# Fitting a minibinder to a ferritin-like protein

The target is a bacterial protein with a ferritin-like diiron domain. The site is a largely nonpolar surface formed by helical stretches around Phe51 and Leu73 and a loop carrying Pro90, Phe92 and Leu94.

Target sequence: MHSVTLDHDTAAKRNDNMTRYTFDKQAVLAVLNRILEAELTGVVKYTHFSFMIFGLNRLPLVTWFREQANESLLHAHEVGEMITNIGESPSFALDSLKVGAESQDTMEILRASLAHEEHALSLYRELVDLVKDKSIMLEEFARKMIATEEMHCGEVDKMIRQPGL

The starting minibinder, 77 residues long: GKDFFEVLIDLYEKHLDENPDLTDEEKRFLLDDLYDQYSKLISHFPEMAPRREYYEDRLREAFENNGFDFDEFLKEQ

In silico complex, binder last:
Amino acid sequence: MHSVTLDHDTAAKRNDNMTRYTFDKQAVLAVLNRILEAELTGVVKYTHFSFMIFGLNRLPLVTWFREQANESLLHAHEVGEMITNIGESPSFALDSLKVGAESQDTMEILRASLAHEEHALSLYRELVDLVKDKSIMLEEFARKMIATEEMHCGEVDKMIRQPGL
Amino acid sequence: GKDFFEVLIDLYEKHLDENPDLTDEEKRFLLDDLYDQYSKLISHFPEMAPRREYYEDRLREAFENNGFDFDEFLKEQ
């Protein structure tokens, strides 16, 4: 008599459990996947930039770009952990990836690097706005990443600043 | 469209194809680097597992097209 009714009631209870988060889960998931895409894009872009460096500054810049690619991979893992912690699965699509200009101009490469870091930074700031006072885990994660990305922007900016004479 | 690792493999293959004058040591360094990134990705993202055989077929092709035995490489890892 009640089996069909109980099945419907059980489904409704599962939906209530999925709304226990105090943040907008769909908005947060969307931003986390955009961040994941940005970090995975960073692996590809920094690897590509390391192939494109020529001239007297090659060795230290190649080393730096390879370190950035490795760090982006670690950040991608951390973002993936955040996504699974809220009960979702990470996306590995790179729908917005553009293989950049084939420039070997070091300054163009550094400016593209800065633009990439600033884009990632803006996404982490968006995440803070969505989760502030609503999730300690996500807020602490986002604030840690903002500090890291601000340091990266500063480092690239120092490389771009030509002291002139 | 392509997933992240397909894009990454394509990047390395394109670079190797466009630079045929690389030495065997330079080619091997690039392929070691590609595998290292794969190894970290597959260990960190279980969601990649359904495509593991496909990715490893692509890696084998990249190594062997550049003159390296992928099975011998794996024994060294």

All structures and changes in binding here are computed, not measured. Every mutation is made in the binder, and each variant is compared with the reference, the best design so far.

## The first helix

Binder Tyr12 rests against target Thr47 and Phe51. Say whether Tyr12 to Arg raises predicted binding.

Prediction: It doesn't; it lowers it sharply. The variant has no reliable modelled pose, so its contacts are unknown. A flexible, charged side chain is probably a poor substitute for a ring beside target Phe51.

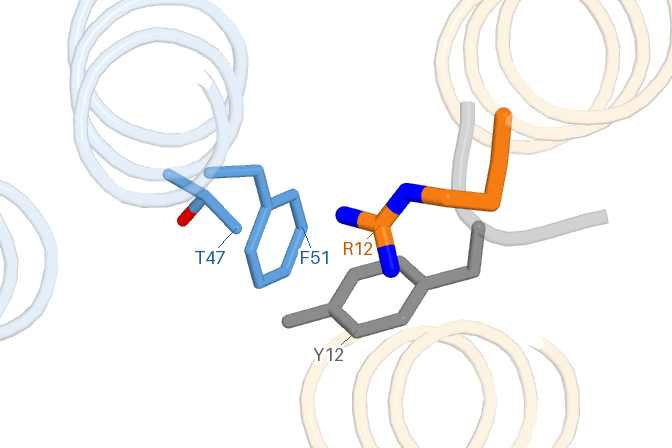
Tyr12 to Arg near Thr47 and Phe51, with the old side chain gray, the new one orange and target residues blue. Only one of the repeated predictions is pictured each time, with dashes for its possible hydrogen bonds; the text counts only contacts that most of the models share.

Binder Phe5 makes no consistent contact with the target. Which better describes the Phe5 to Met variant: a stronger predicted binder than the reference, or a weaker one?

Prediction: A stronger binder, and it becomes the reference. Met5 has no lasting contact either, and binder Leu41, His44 and Glu47 lose some interactions. The contacts do not explain the gain.

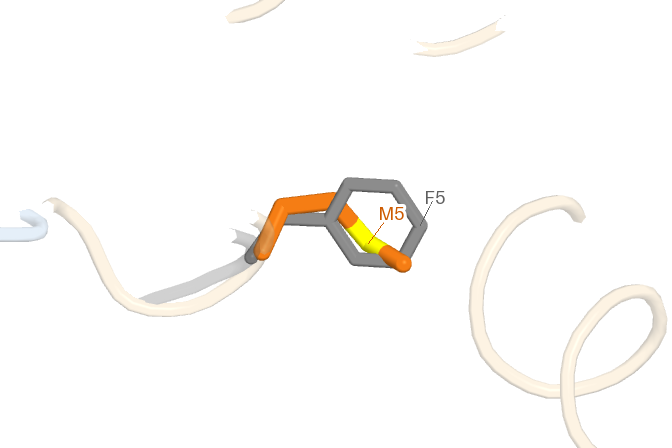
Phe5 to Met, with no target residue close enough to draw.

## The second helix and the following loop

Binder His44 lies against target His77. Is His44 to Trp an upgrade for predicted binding?

Prediction: Yes, it's an upgrade, and the new reference. Trp44 covers target Leu73 and Leu74 as well as His77, while binder Gln37 and Leu41 replace Lys40 against Leu73. The larger ring probably buries more nonpolar surface.

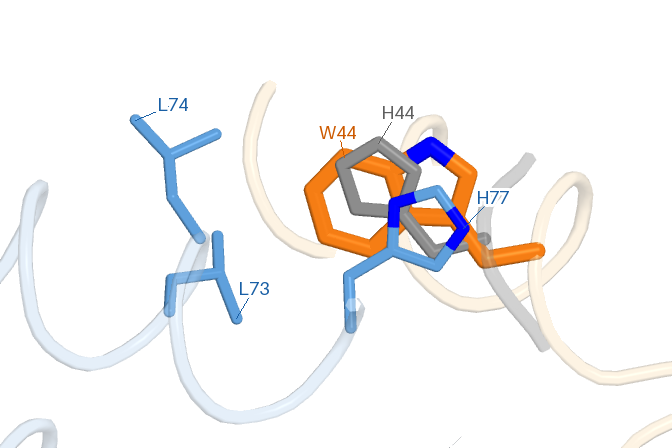
His44 to Trp beside target Leu73, Leu74 and His77.

Binder Phe45, in the loop, touches target His77, Pro90 and Phe92. How would binding shift with Phe45 to Met?

Prediction: It would likely weaken. Met45 keeps target Phe92 and reaches Ala76 but loses His77 and Pro90. A broad ring seems to bridge the target's helix and loop better than a slender chain.

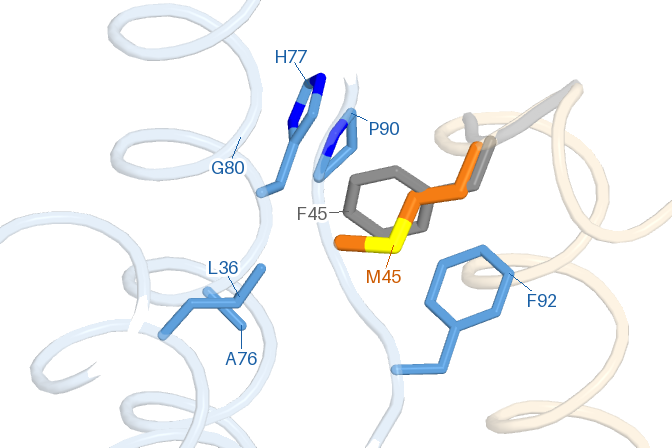
Phe45 to Met among target Ala76, His77, Pro90 and Phe92.

Binder Gln37 leans on target Leu73. Should Gln37 to Phe be considered a downgrade in predicted binding?

Prediction: No, essentially a lateral move, and the reference stays. Phe37 adds target Val43, Ala69 and Asn70 to Leu73, so wider contact alone does not ensure a gain.

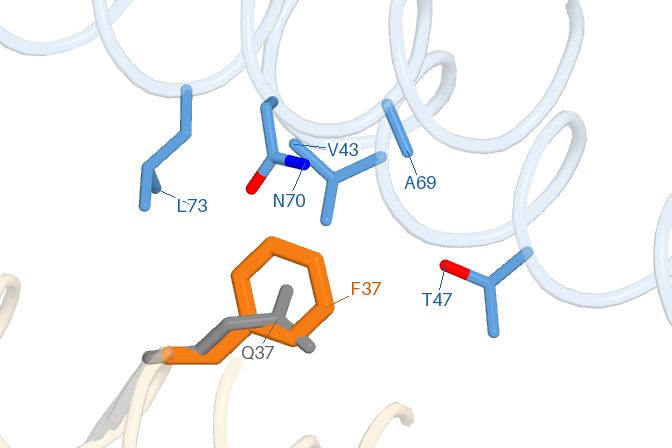
Gln37 to Phe near target Val43, Ala69, Asn70 and Leu73.

## Around the target's helices and loop

Binder His15, on the first helix, meets target Phe51. Consider His15 to Phe. Does it raise, lower or preserve predicted binding?

Prediction: Lowers it. Phe15 keeps target Phe51 and, along with binder Leu22, reaches target Phe54, but binder Val7 leaves target Leu94. Histidine's size or polarity may suit this spot better.

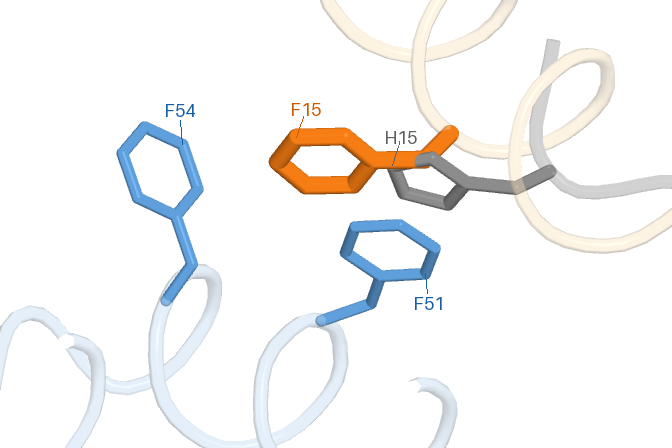
His15 to Phe beside target Phe51 and Phe54.

Binder Gln37 still sits against target Leu73. Say whether Gln37 to Gly raises predicted binding.

Prediction: It doesn't; binding is flat, and Gln37 stays. Gly37 only grazes target Leu73. With both a ring and no side chain tolerated, this position appears to contribute little.

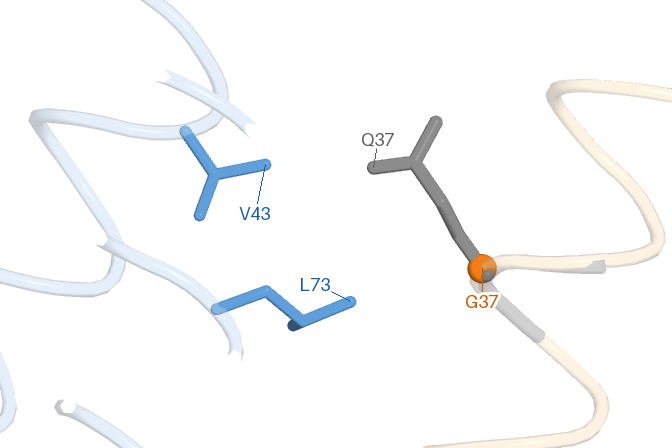
Gln37 to Gly near target Val43 and Leu73.

Binder Glu47, in the loop, contacts target Pro90. Is the Glu47 to Ile variant expected to be a stronger binder than the reference, or a weaker one?

Prediction: A weaker one. Ile47 lies on target Phe92 instead. Binder Phe4 loses its backbone hydrogen bond to Phe92, and binder Val7 and Trp44 lose target Leu94 and Leu74. The nonpolar replacement may alter how the binder sits against the target's loop.

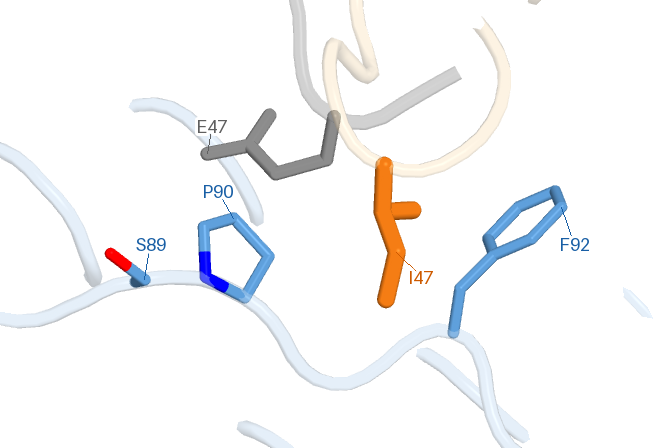
Glu47 to Ile beside target Ser89, Pro90 and Phe92.

Binder Leu30, on the second helix, presses on target Phe51. Is Leu30 to Ile an upgrade for predicted binding?

Prediction: No, it's a large downgrade. Ile30 scarcely reaches target Phe51. Isoleucine has the same atoms as leucine but branches nearer the backbone, which probably spoils the fit against the ring.

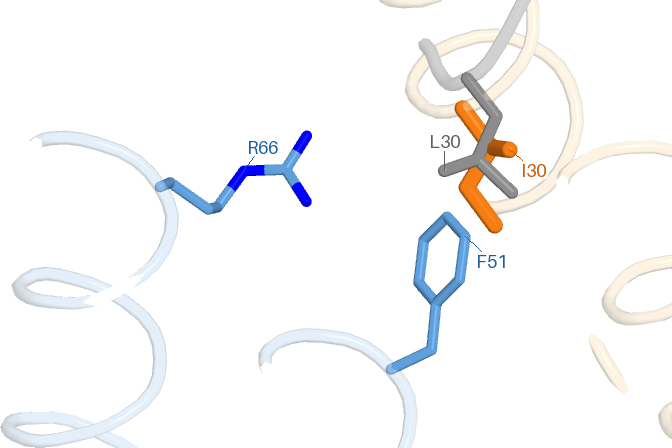
Leu30 to Ile near target Phe51 and Arg66.

Binder Glu47 remains against target Pro90. How would binding shift with Glu47 to Leu?

Prediction: It would likely weaken. Leu47 only brushes target Pro90. As with isoleucine, binder Phe4 loses its hydrogen bond to target Phe92 and binder Val7 leaves target Leu94. This suggests that nonpolar character, more than branching, is the problem.

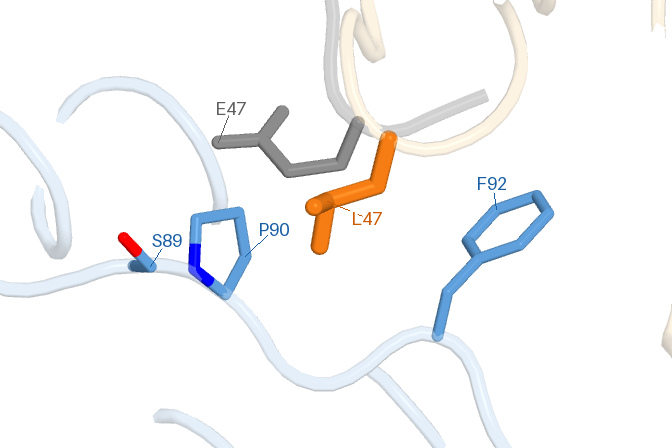
Glu47 to Leu beside target Ser89, Pro90 and Phe92.

## The start of the first helix

Binder Phe4 nestles against target Leu40, Val43, Val44 and Leu94, and its backbone hydrogen-bonds to that of target Phe92. Should Phe4 to Leu be considered a downgrade in predicted binding?

Prediction: Yes, a downgrade. Leu4 retains only target Val44 and Leu94. Binder Leu8 gains contacts nearby, but these apparently cannot offset losses that include target Leu40 and the backbone bond.

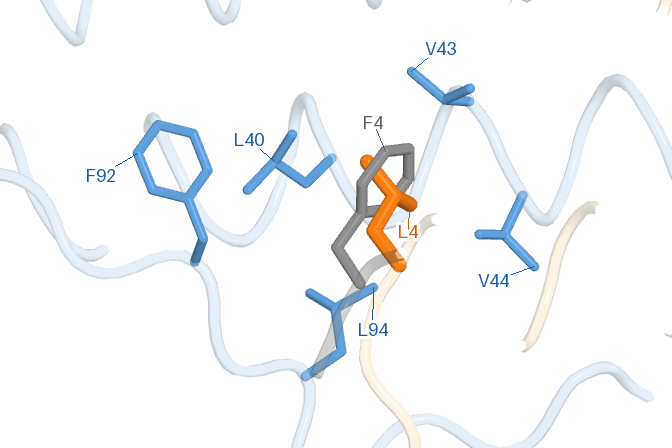
Phe4 to Leu among target Leu40, Val43, Val44, Phe92 and Leu94.

Binder Phe4 therefore keeps its nonpolar contacts and its bond to target Phe92. Consider Phe4 to Val. Does it raise, lower or preserve predicted binding?

Prediction: Raises it, giving a new reference. Val4 holds target Leu40, Leu94 and the backbone bond, while binder Leu8 takes over target Val43 and Val44. Binder Lys2 adds a backbone hydrogen bond to target Leu94. Valine's compact shape may let the two backbones pair more fully, which leucine does not achieve.

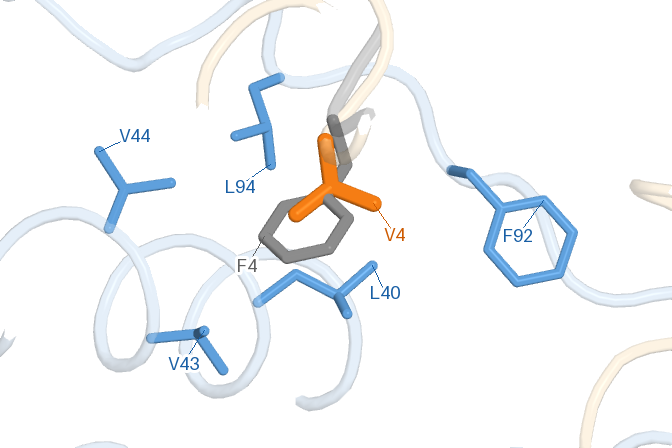
Phe4 to Val among target Leu40, Val43, Val44, Phe92 and Leu94.

## Near target Leu73 and Phe92

Binder Trp44 spans target Leu73, Leu74 and His77. Say whether Trp44 to Tyr raises predicted binding.

Prediction: It doesn't; binding is flat, and Trp44 stays. Tyr44 touches the same residues, suggesting that either large aromatic side chain can cover this patch.

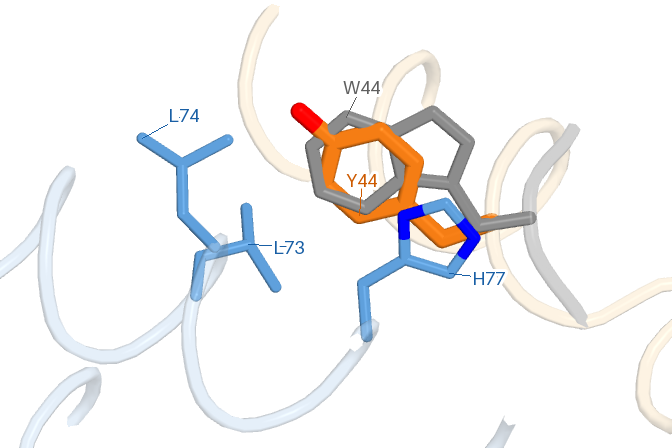
Trp44 to Tyr beside target Leu73, Leu74 and His77.

Binder Leu41, on the second helix, abuts target Leu73. Which better describes the Leu41 to Lys variant: a stronger predicted binder, or a weaker one?

Prediction: A much weaker one. Lys41 still touches target Leu73, though binder Phe29 loses target Arg66. So small a change in contacts hardly explains the drop; the likely cost is placing a charge in nonpolar surroundings.

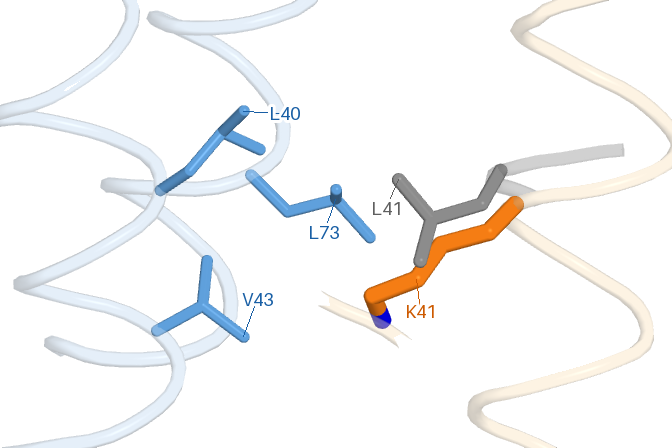
Leu41 to Lys near target Leu40, Val43 and Leu73.

Binder Met48, in the loop, rests on target Phe92. Is Met48 to Val an upgrade for predicted binding?

Prediction: No, it's a downgrade. Val48 still meets target Phe92, which gains binder Val4 as a packing partner and loses binder Glu47. Methionine's longer, flexible chain may conform better to the ring.

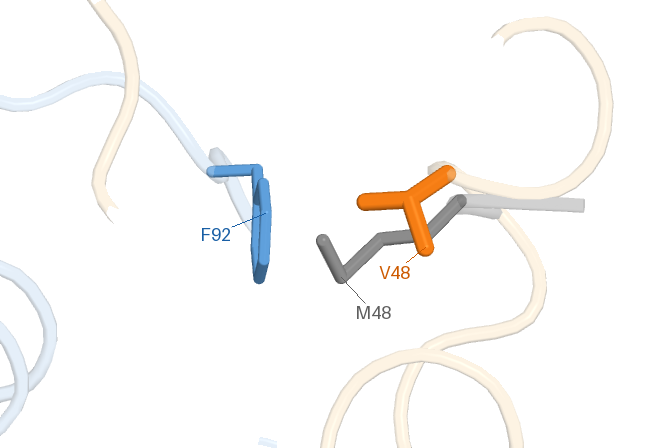
Met48 to Val beside target Phe92.

## The first helix at target Phe51

Binder His15 still borders target Phe51. How would binding shift with His15 to Val?

Prediction: It would likely weaken. Val15 keeps that contact, so the contacts leave the loss unexplained. Since both larger and smaller nonpolar replacements fare worse, histidine's polar ring may be what matters.

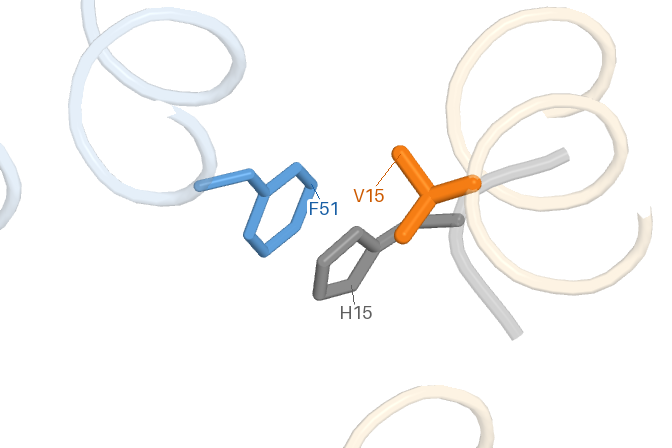
His15 to Val beside target Phe51.

Binder Leu11 fits against target Thr47, His48 and Phe51. Should Leu11 to Gly be considered a downgrade in predicted binding?

Prediction: Yes, a downgrade. Gly11 retains only a glancing contact with target Phe51. Removing the side chain probably leaves a gap, and glycine also tends to destabilize helices.

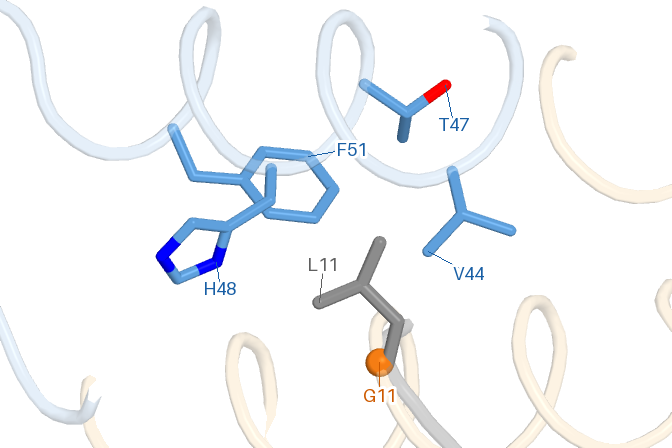
Leu11 to Gly near target Val44, Thr47, His48 and Phe51.

## What this target wants from a binder

The best design carries Phe4 to Val, Phe5 to Met and His44 to Trp. It is predicted to bind far better than the starting design, with a confidently modelled interface.

Final sequence: GKDVMEVLIDLYEKHLDENPDLTDEEKRFLLDDLYDQYSKLISWFPEMAPRREYYEDRLREAFENNGFDFDEFLKEQ

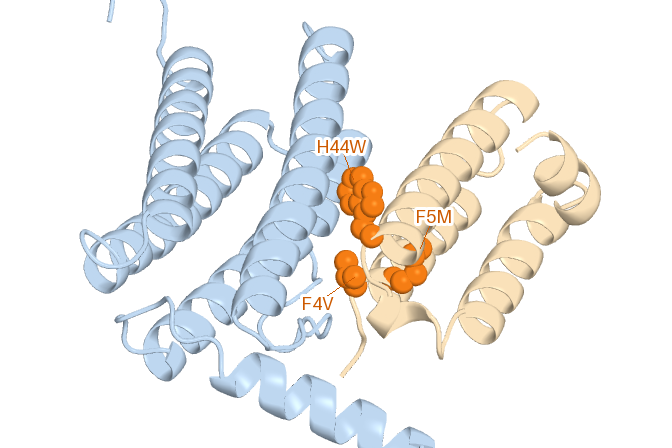
The final complex, with the target pale blue, the binder pale orange and the side chains that differ from the start as orange spheres.

Around target Phe51, the predictions favor binder Leu11, aromatic Tyr12, polar His15 and Leu30, where even isoleucine is costly. Along target Leu73, Leu74 and His77, they favor nonpolar Leu41 and tryptophan or tyrosine at binder position 44, while position 37 is permissive.

At the target's loop, they favor binder Phe45, Glu47 and Met48, plus a compact Val4 that accompanies backbone pairing with target Phe92 and Leu94. Binder Met5 is preferred for reasons the contacts do not reveal. The salt bridge from binder Asp33 to target Arg66 appears in both the starting and final models but is untested.

The predictions argue against positive charge at binder positions 12 and 41, nonpolar replacements at 15 and 47, and trading away side chains that fit closely. Extra contacts alone do not guarantee stronger predicted binding.